The target was RimM, a ribosome maturation factor from an unclassified member of the Flavobacteriales. Its site lay near the end of the chain shown, where a strand available for backbone pairing adjoined a hydrophobic patch and a short helix bearing acidic residues.

The target sequence: MLHIGHVAKTHGTNGHFSIKLSLPVNLCRLCKDIRIIYLENQQNPLNITNSTLNNKIFLKTKLENINSREDAKLLLRKNIYIKKGDHTNIDTAVNQKNKLLNFQVIDKQLGNIGIINKIDFNRPQTIFYVKSDQKTILIPYVEELITNINNTKKEIELDLPEGIIDICSE

The starting design, a 79-residue minibinder: MEIIIIIVPKISDNEKENEAFAESYKEKLEKLFSKETLKELFSFLEEEGFDLKDLIDEVEEAEVHYKDGFLFIKLKLKN

Folding the sequences together gives this model.
Amino acid sequence: MLHIGHVAKTHGTNGHFSIKLSLPVNLCRLCKDIRIIYLENQQNPLNITNSTLNNKIFLKTKLENINSREDAKLLLRKNIYIKKGDHTNIDTAVNQKNKLLNFQVIDKQLGNIGIINKIDFNRPQTIFYVKSDQKTILIPYVEELITNINNTKKEIELDLPEGIIDICSE
Amino acid sequence: MEIIIIIVPKISDNEKENEAFAESYKEKLEKLFSKETLKELFSFLEEEGFDLKDLIDEVEEAEVHYKDGFLFIKLKLKN
């Protein structure tokens, strides 16, 4: 299951609601094509009949079987997931980021800080787990932090914020 | 073993609010490291998307810093 966001608010009286998306912005644009979602702790699929992406990260959504304000309100704050295999374009984009597993991470200030040994896509923000002998650094996927990706050498270059020096020095 | 967490606060656009949050925790952890303060910090981490709750009993020290739009949390584990 891939976490895509949570139900943030309801709209109108006919069962519309907005999902606040938690994916990187470039993946959020793909979410307008989502047809099948899952609620947290539920195995039954829910079909989207109509959706509109607003303000880059809010997916205004209508589900097939949610037709009243009261029913939409029951969804408030619930986490929303998609299943791998249901949406090929999203699976492909996520798989491209999974290719970064086992890449060496080189920071402009700290130098070599370890290897990506885990990537968490199931949370509100994609997180890289960068492990070395004594430390694990959890780094959010933010495109502005990435300065270079070398697929041949399996290296990713970062420009981490200056505060990393202060906390790593102690 | 240390765990360092870098957070871009996704819900708050207010830099003063983020700075006040970090300063509040920095003061609490320096003056009185307690299990209650640690539980509050882990509740915040869960809200920001980090699944670290299984580590709470292993944490012997914690630090919080905010700089340039990023929140930094350092957890020192017993092992």

Every structure and outcome here was computed, and nothing was measured in a lab.

At the start, the binder's first strand paired with the target's, with Glu2, Ile4 and Ile6 making backbone hydrogen bonds along target Gln134, Thr136 and Leu138. The binder's second and third strands covered the target from Pro161 to Ile167, while its loop residue Phe50 rested on target Ile127 and Leu138. Each mutant was built on the best design so far, the current lead, and compared with it.

The first mutant logged was Phe72Trp with Lys74His, and predicted affinity worsened. On the binder's third strand, Phe72 had covered target Pro161, Gly163, Ile164 and Ile167, and the bulkier tryptophan lost Gly163. Histidine still touched Ile167 but lacked the lysine's hydrogen bond to its backbone, perhaps for want of reach. Either mutation could have been responsible, and neither was kept.

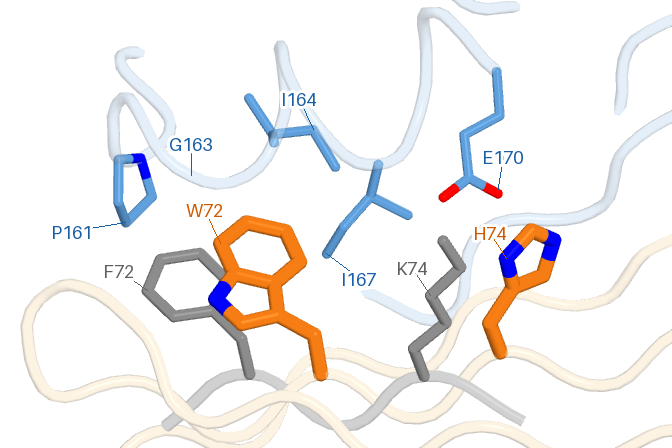
Phe72Trp and Lys74His, with old side chains in gray, new ones in orange, and target Pro161, Gly163, Ile164, Ile167 and Glu170 in blue. Only one of the repeated predictions is pictured each time, with dashes for its possible hydrogen bonds; only those that persist from model to model count as bonds in the text.

Glu63Tyr with Phe70Lys, against the current lead, was a tie in predicted binding. On the second strand, tyrosine replaced a like-charge approach to target Glu170 with a packing contact. On the third, lysine held on to target Pro161 but gave up the ring's contact with Leu145. A gain and a loss may have cancelled, and the starting design stayed.

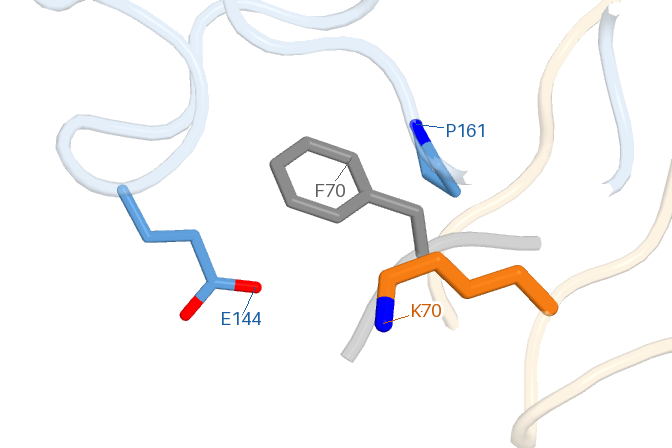
Phe70Lys beside target Glu144 and Pro161, with the old binder laid onto the new pose.

Ile3Glu, it seemed, left predicted affinity higher. Ile3 had only grazed target Thr136 and Leu138, but now the pose shifted, and Glu3 took over Glu2's backbone hydrogen bonds to target Gln134 and Thr136. Binder Ile5 also bonded to Thr136 and leaned on target Lys135, while Glu2 formed a salt bridge with target Lys131. In effect, the first strand had slid along by a residue, so the benefit probably came from the new alignment more than from any contact of the added side chain. This mutant became the current lead.

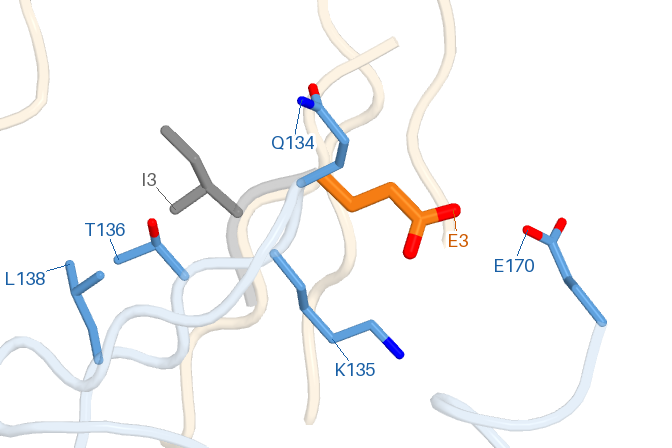
Ile3Glu with target Gln134, Lys135, Thr136 and Leu138.

When Phe50Tyr and Glu63Lys were added, modelled recognition of the target improved. In the binder's loop, tyrosine stayed on target Ile127 and let go of Leu138. At position 63, a glutamate close to target Glu170 gave way to a lysine lying against it. Relief of charge repulsion was a plausible reason, though neither mutation was tried alone. Both were carried forward with Glu3.

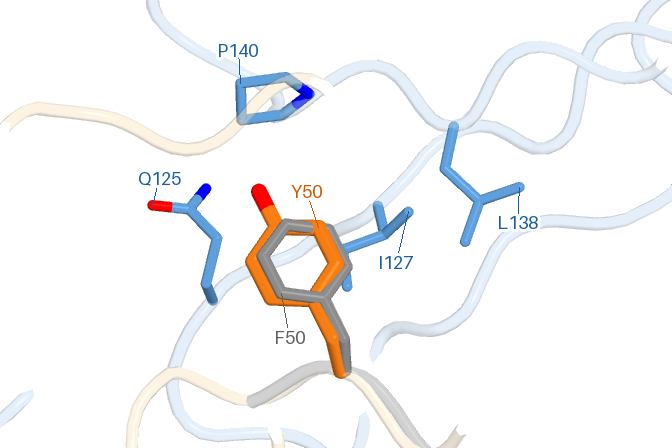
Phe50Tyr with target Gln125, Ile127, Leu138 and Pro140.

Next came Ile6Val, and predicted affinity was maintained. In the realigned first strand, Ile6 sat on target Leu138, and valine did likewise, suggesting that a smaller branched side chain sufficed. The salt bridge from binder Glu2 to target Lys131 vanished at no evident cost. The current lead kept its isoleucine.

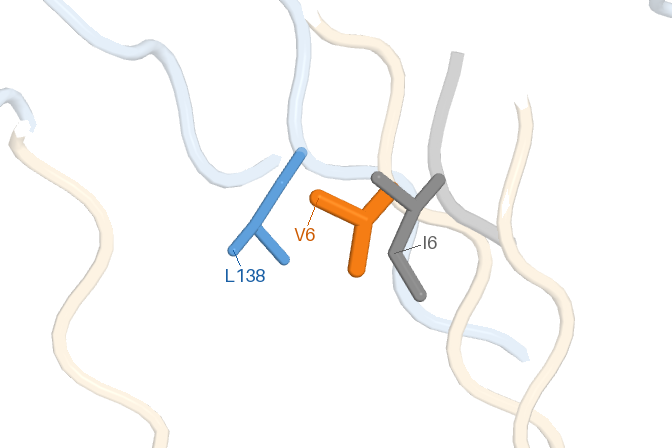
Ile6Val beside target Leu138.

Between Glu3Ala with Asp68Asn and the current lead, the advantage in computed binding went to the lead. Ala3 lost the backbone bonds to target Gln134 and Thr136, and the strand slipped back, with binder Glu2 and Ile4 resuming their original pairing. Asn68 removed a loop charge near target Glu162, which ought to have been harmless or helpful, so the lost alignment was the likelier cause.

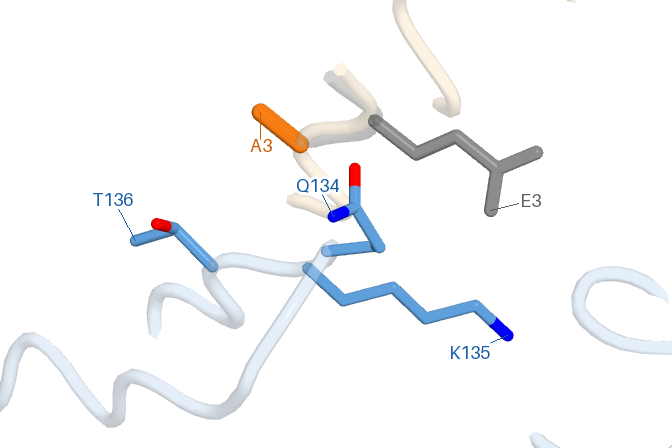
Glu3Ala with target Gln134, Lys135 and Thr136.

Glu2Asn appeared to leave predicted affinity where it was. The neutral asparagine gave up the salt bridge to target Lys131 and merely brushed Gln134, while binder His65 gained a hydrogen bond to target Glu170. The bridge looked dispensable, or at least replaceable, and the mutation was set aside.

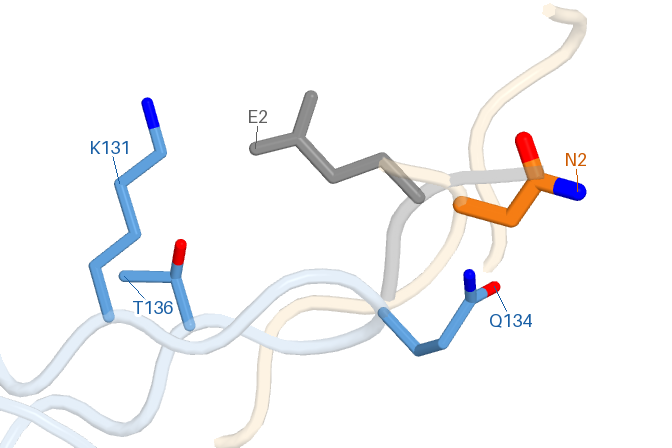
Glu2Asn with target Lys131, Gln134 and Thr136.

When Glu3Ala and Ile6Tyr were made together, predicted recognition deteriorated sharply. Glu3 had paired with target Gln134 and Thr136, and Ile6 had rested on Leu138, but the mutant could not be placed reliably, so there were no new contacts to read. A bulky ring may have compounded the loss of the glutamate, although its share was not isolated.

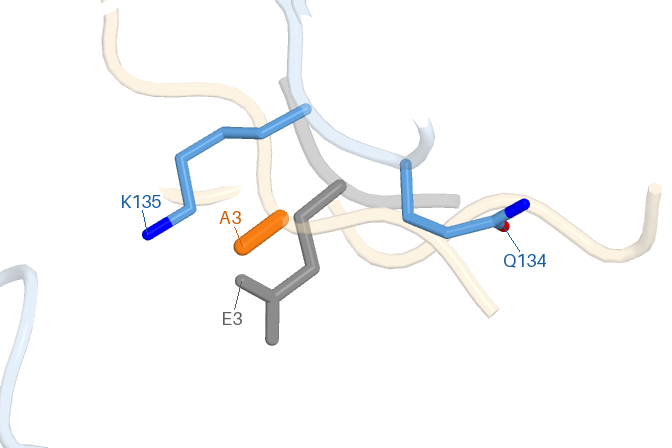
Glu3Ala near target Gln134 and Lys135, with the mutant laid onto the earlier design's pose.

The next entry was Ile6Val with Lys67Arg, and expected affinity held steady. Valine again met target Leu138, and again binder Glu2 lost its salt bridge. On the second strand, arginine preserved the lysine's contact with target Gly163 and its bridge to Asp166, and bridged to Glu162 as well. Surface charge pairs compete with water, which may be why this earned nothing overall. Neither mutation was retained.

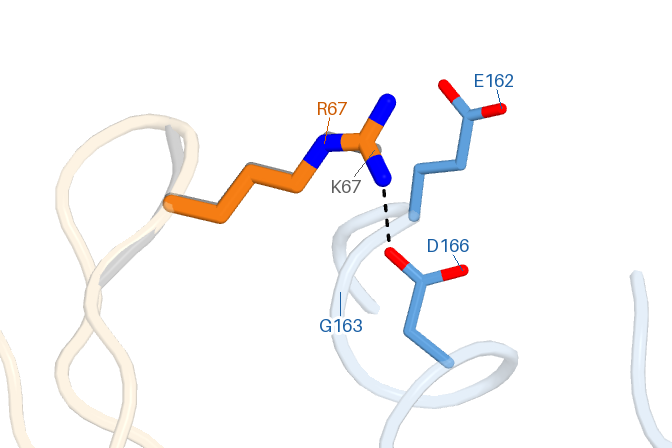
Lys67Arg with target Glu162, Gly163 and Asp166, with the old binder laid onto the new pose.

Lys63Thr versus the current lead came out even in modelled binding. The lysine had lain against target Glu170, whereas the shorter threonine touched Ile167, and binder His65 took up a hydrogen bond to Glu170. A positive charge therefore seemed unnecessary at position 63, though Lys63 remained in the lead.

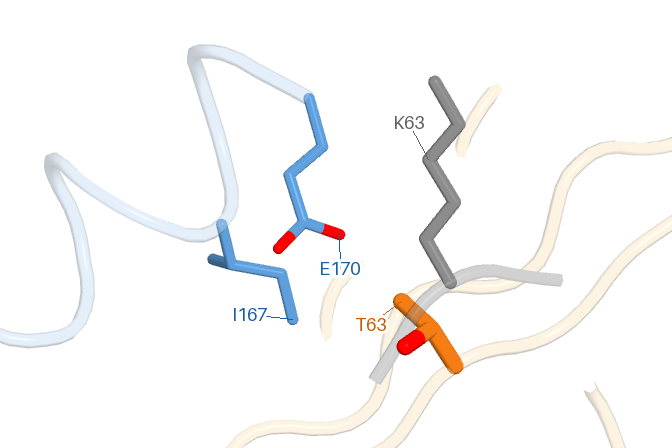
Lys63Thr with target Ile167 and Glu170.

Gly49Ser with Lys76Gly seemingly left computed affinity unchanged. In the loop, Gly49 had hardly reached the target, while serine met Arg123 and Gln125 and hydrogen-bonded to the latter's backbone. On the third strand, position 76 lost a glancing contact with target Glu170. Glycine tends to weaken strands and might have offset the serine's new contacts. The pair was dropped.

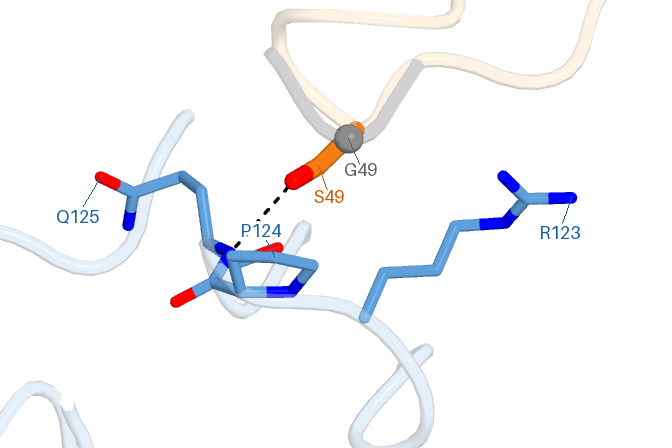
Gly49Ser with target Arg123, Pro124 and Gln125.

With Asp51Asn and Lys76Leu in place, predicted recognition continued unaltered. Loop position 51 had no lasting contact with the target in either form, and leucine lost the lysine's faint touch on target Glu170. A salt bridge appeared between binder Glu3 and target Lys135, but the current lead stood.

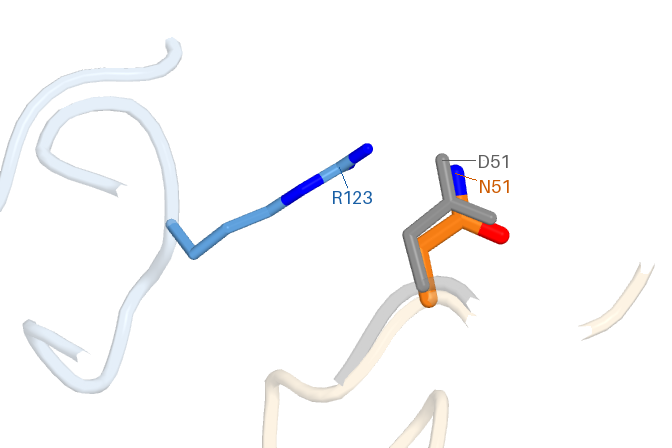
Asp51Asn near target Arg123.

Met1Ala was logged next, with predicted affinity maintained. At the very tip of the binder, both side chains only skimmed target Gln134, so the methionine probably had little to lose. Binder Leu52 picked up a contact with target Leu138, and the mutation was not adopted.

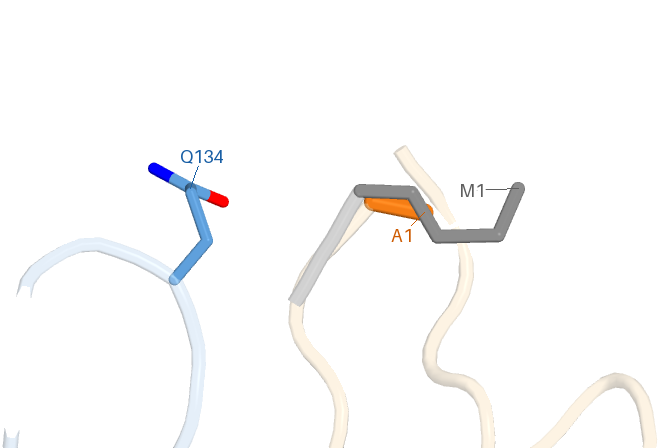
Met1Ala near target Gln134.

Ile7Phe against the current lead gave the lead the edge in predicted binding. Ile7 now occupied the place first held by Ile6, nestled among target Ile137, Pro140, Leu160 and Ile164, with a backbone hydrogen bond to Leu138. Phenylalanine reached target Ile139, Leu145 and Pro161, but lost Ile137, Ile164 and that bond, and binder Phe70 came off Leu145. The ring was apparently too large to fit while the strand stayed paired there.

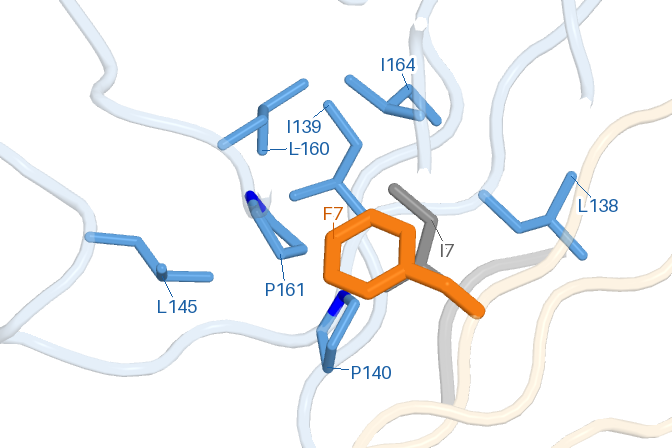
Ile7Phe among target Leu138, Ile139, Pro140, Leu145, Leu160, Pro161 and Ile164.

It seemed that Tyr50Gln with Lys74Arg left expected affinity lower. Glutamine lost the ring's hold on target Ile127 and found no stable substitute. Arginine stayed on target Ile167, but traded the lysine's contacts with Glu170 for a bond to the backbone of Cys168, and binder His65 left Ile167. Lost hydrophobic cover was a reasonable explanation, though the effects of the two mutations could not be separated.

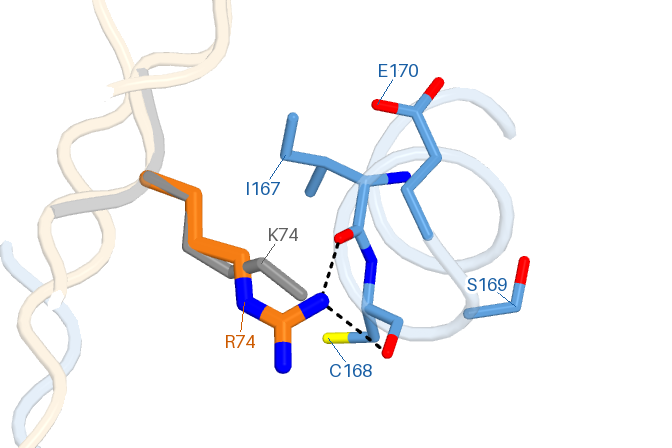
Lys74Arg with target Ile167, Cys168, Ser169 and Glu170.

Once Ile7Leu was made, modelled recognition carried on much as before. Leucine retained target Ile164 and exchanged Ile137, Pro140 and Leu160 for Pro161. Unlike phenylalanine, it preserved the backbone bond to Leu138, which suggested that the packing could vary provided the strands remained paired. Ile7 stayed in the current lead.

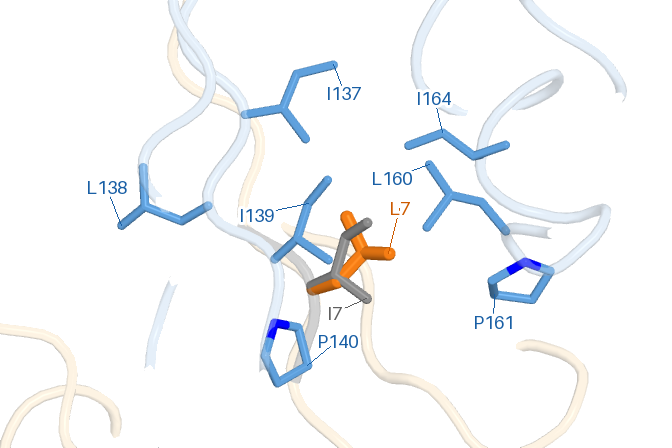
Ile7Leu among target Ile137, Leu138, Pro140, Leu160, Pro161 and Ile164.

Then came Glu48Tyr, and computed affinity held level. From the binder's second helix, the glutamate had scarcely reached target Gln125, and the tyrosine only brushed Arg123, Pro124 and Gln125. The ring presumably lay too far out to bury much surface, and it was not kept.

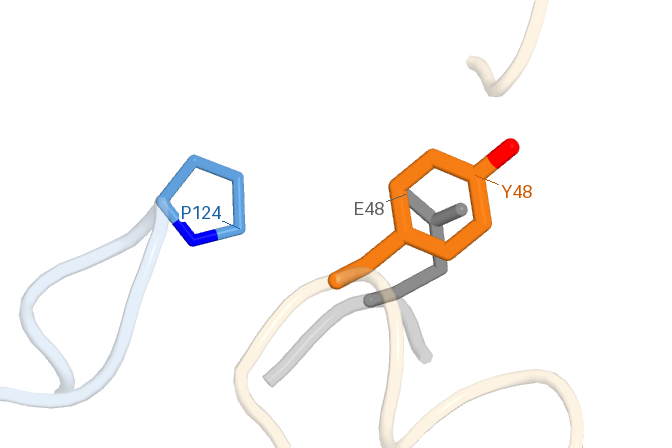
Glu48Tyr near target Pro124.

Asp57Glu versus the current lead was a draw in predicted binding. This position on the binder's third helix made no sustained contact with the target before or after, so a longer side chain of the same charge probably had nothing to act on. Small changes elsewhere, including binder Tyr50 meeting target Gln125, left the lead in place.

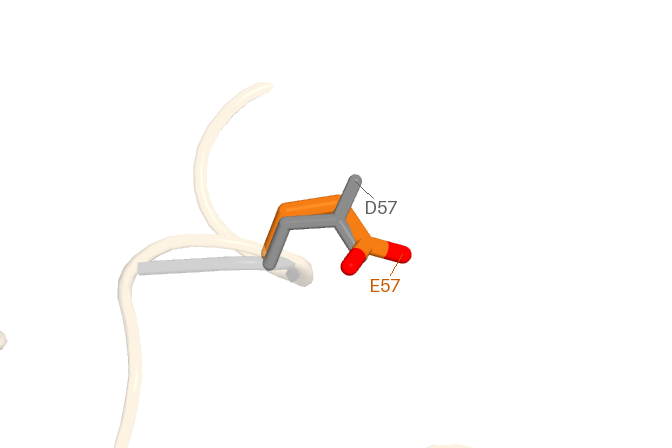
Asp57Glu, with no target residue close enough to be drawn.

The best design overall was thus the one carrying Ile3Glu, Phe50Tyr and Glu63Lys, and its predicted binding was far better than that of the start.

Its sequence: MEEIIIIVPKISDNEKENEAFAESYKEKLEKLFSKETLKELFSFLEEEGYDLKDLIDEVEEAKVHYKDGFLFIKLKLKN

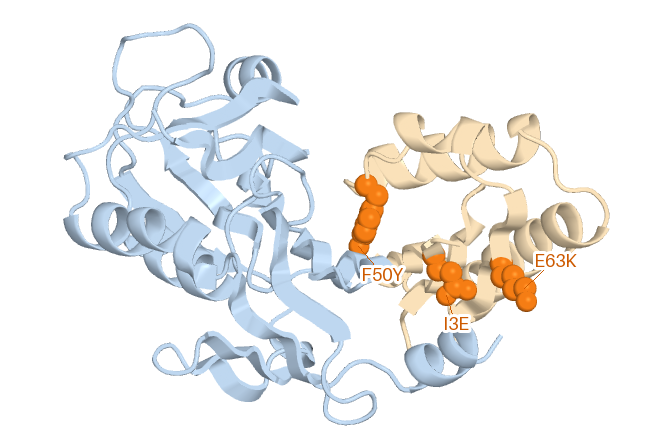
The final complex, with the target in pale blue, the binder in pale orange, and the side chains changed by Ile3Glu, Phe50Tyr and Glu63Lys as orange spheres.

So what did this target want from a binder? The predictions favored a first strand paired with target Gln134, Thr136 and Leu138 through binder positions 3, 5 and 7. Glutamate at 3 went with that alignment, whereas isoleucine and alanine did not. Isoleucine at 5 covered target Ile137 and Ile167, position 6 accepted isoleucine or valine, and position 7 suited isoleucine or leucine.

Around that strand, the favored design had an aromatic ring at 50 on target Ile127, and phenylalanines at 70 and 72 over the patch surrounding target Pro161. Lysine or arginine served at 67, opposite target Asp166, and lysine at 74 reached the target backbone at Ile167 and Glu170. At 63, near the acidic Glu170, lysine and threonine did about equally well.

The predictions argued against phenylalanine at 7. Less certainly, because these came in paired mutations, they also argued against alanine at 3, tyrosine at 6, glutamine at 50, glutamate at 63, tryptophan at 72, and histidine or arginine at 74. Extra salt bridges and changes at the rim brought no predicted gain, so the priority was a well-aligned strand flanked by hydrophobic side chains that fit.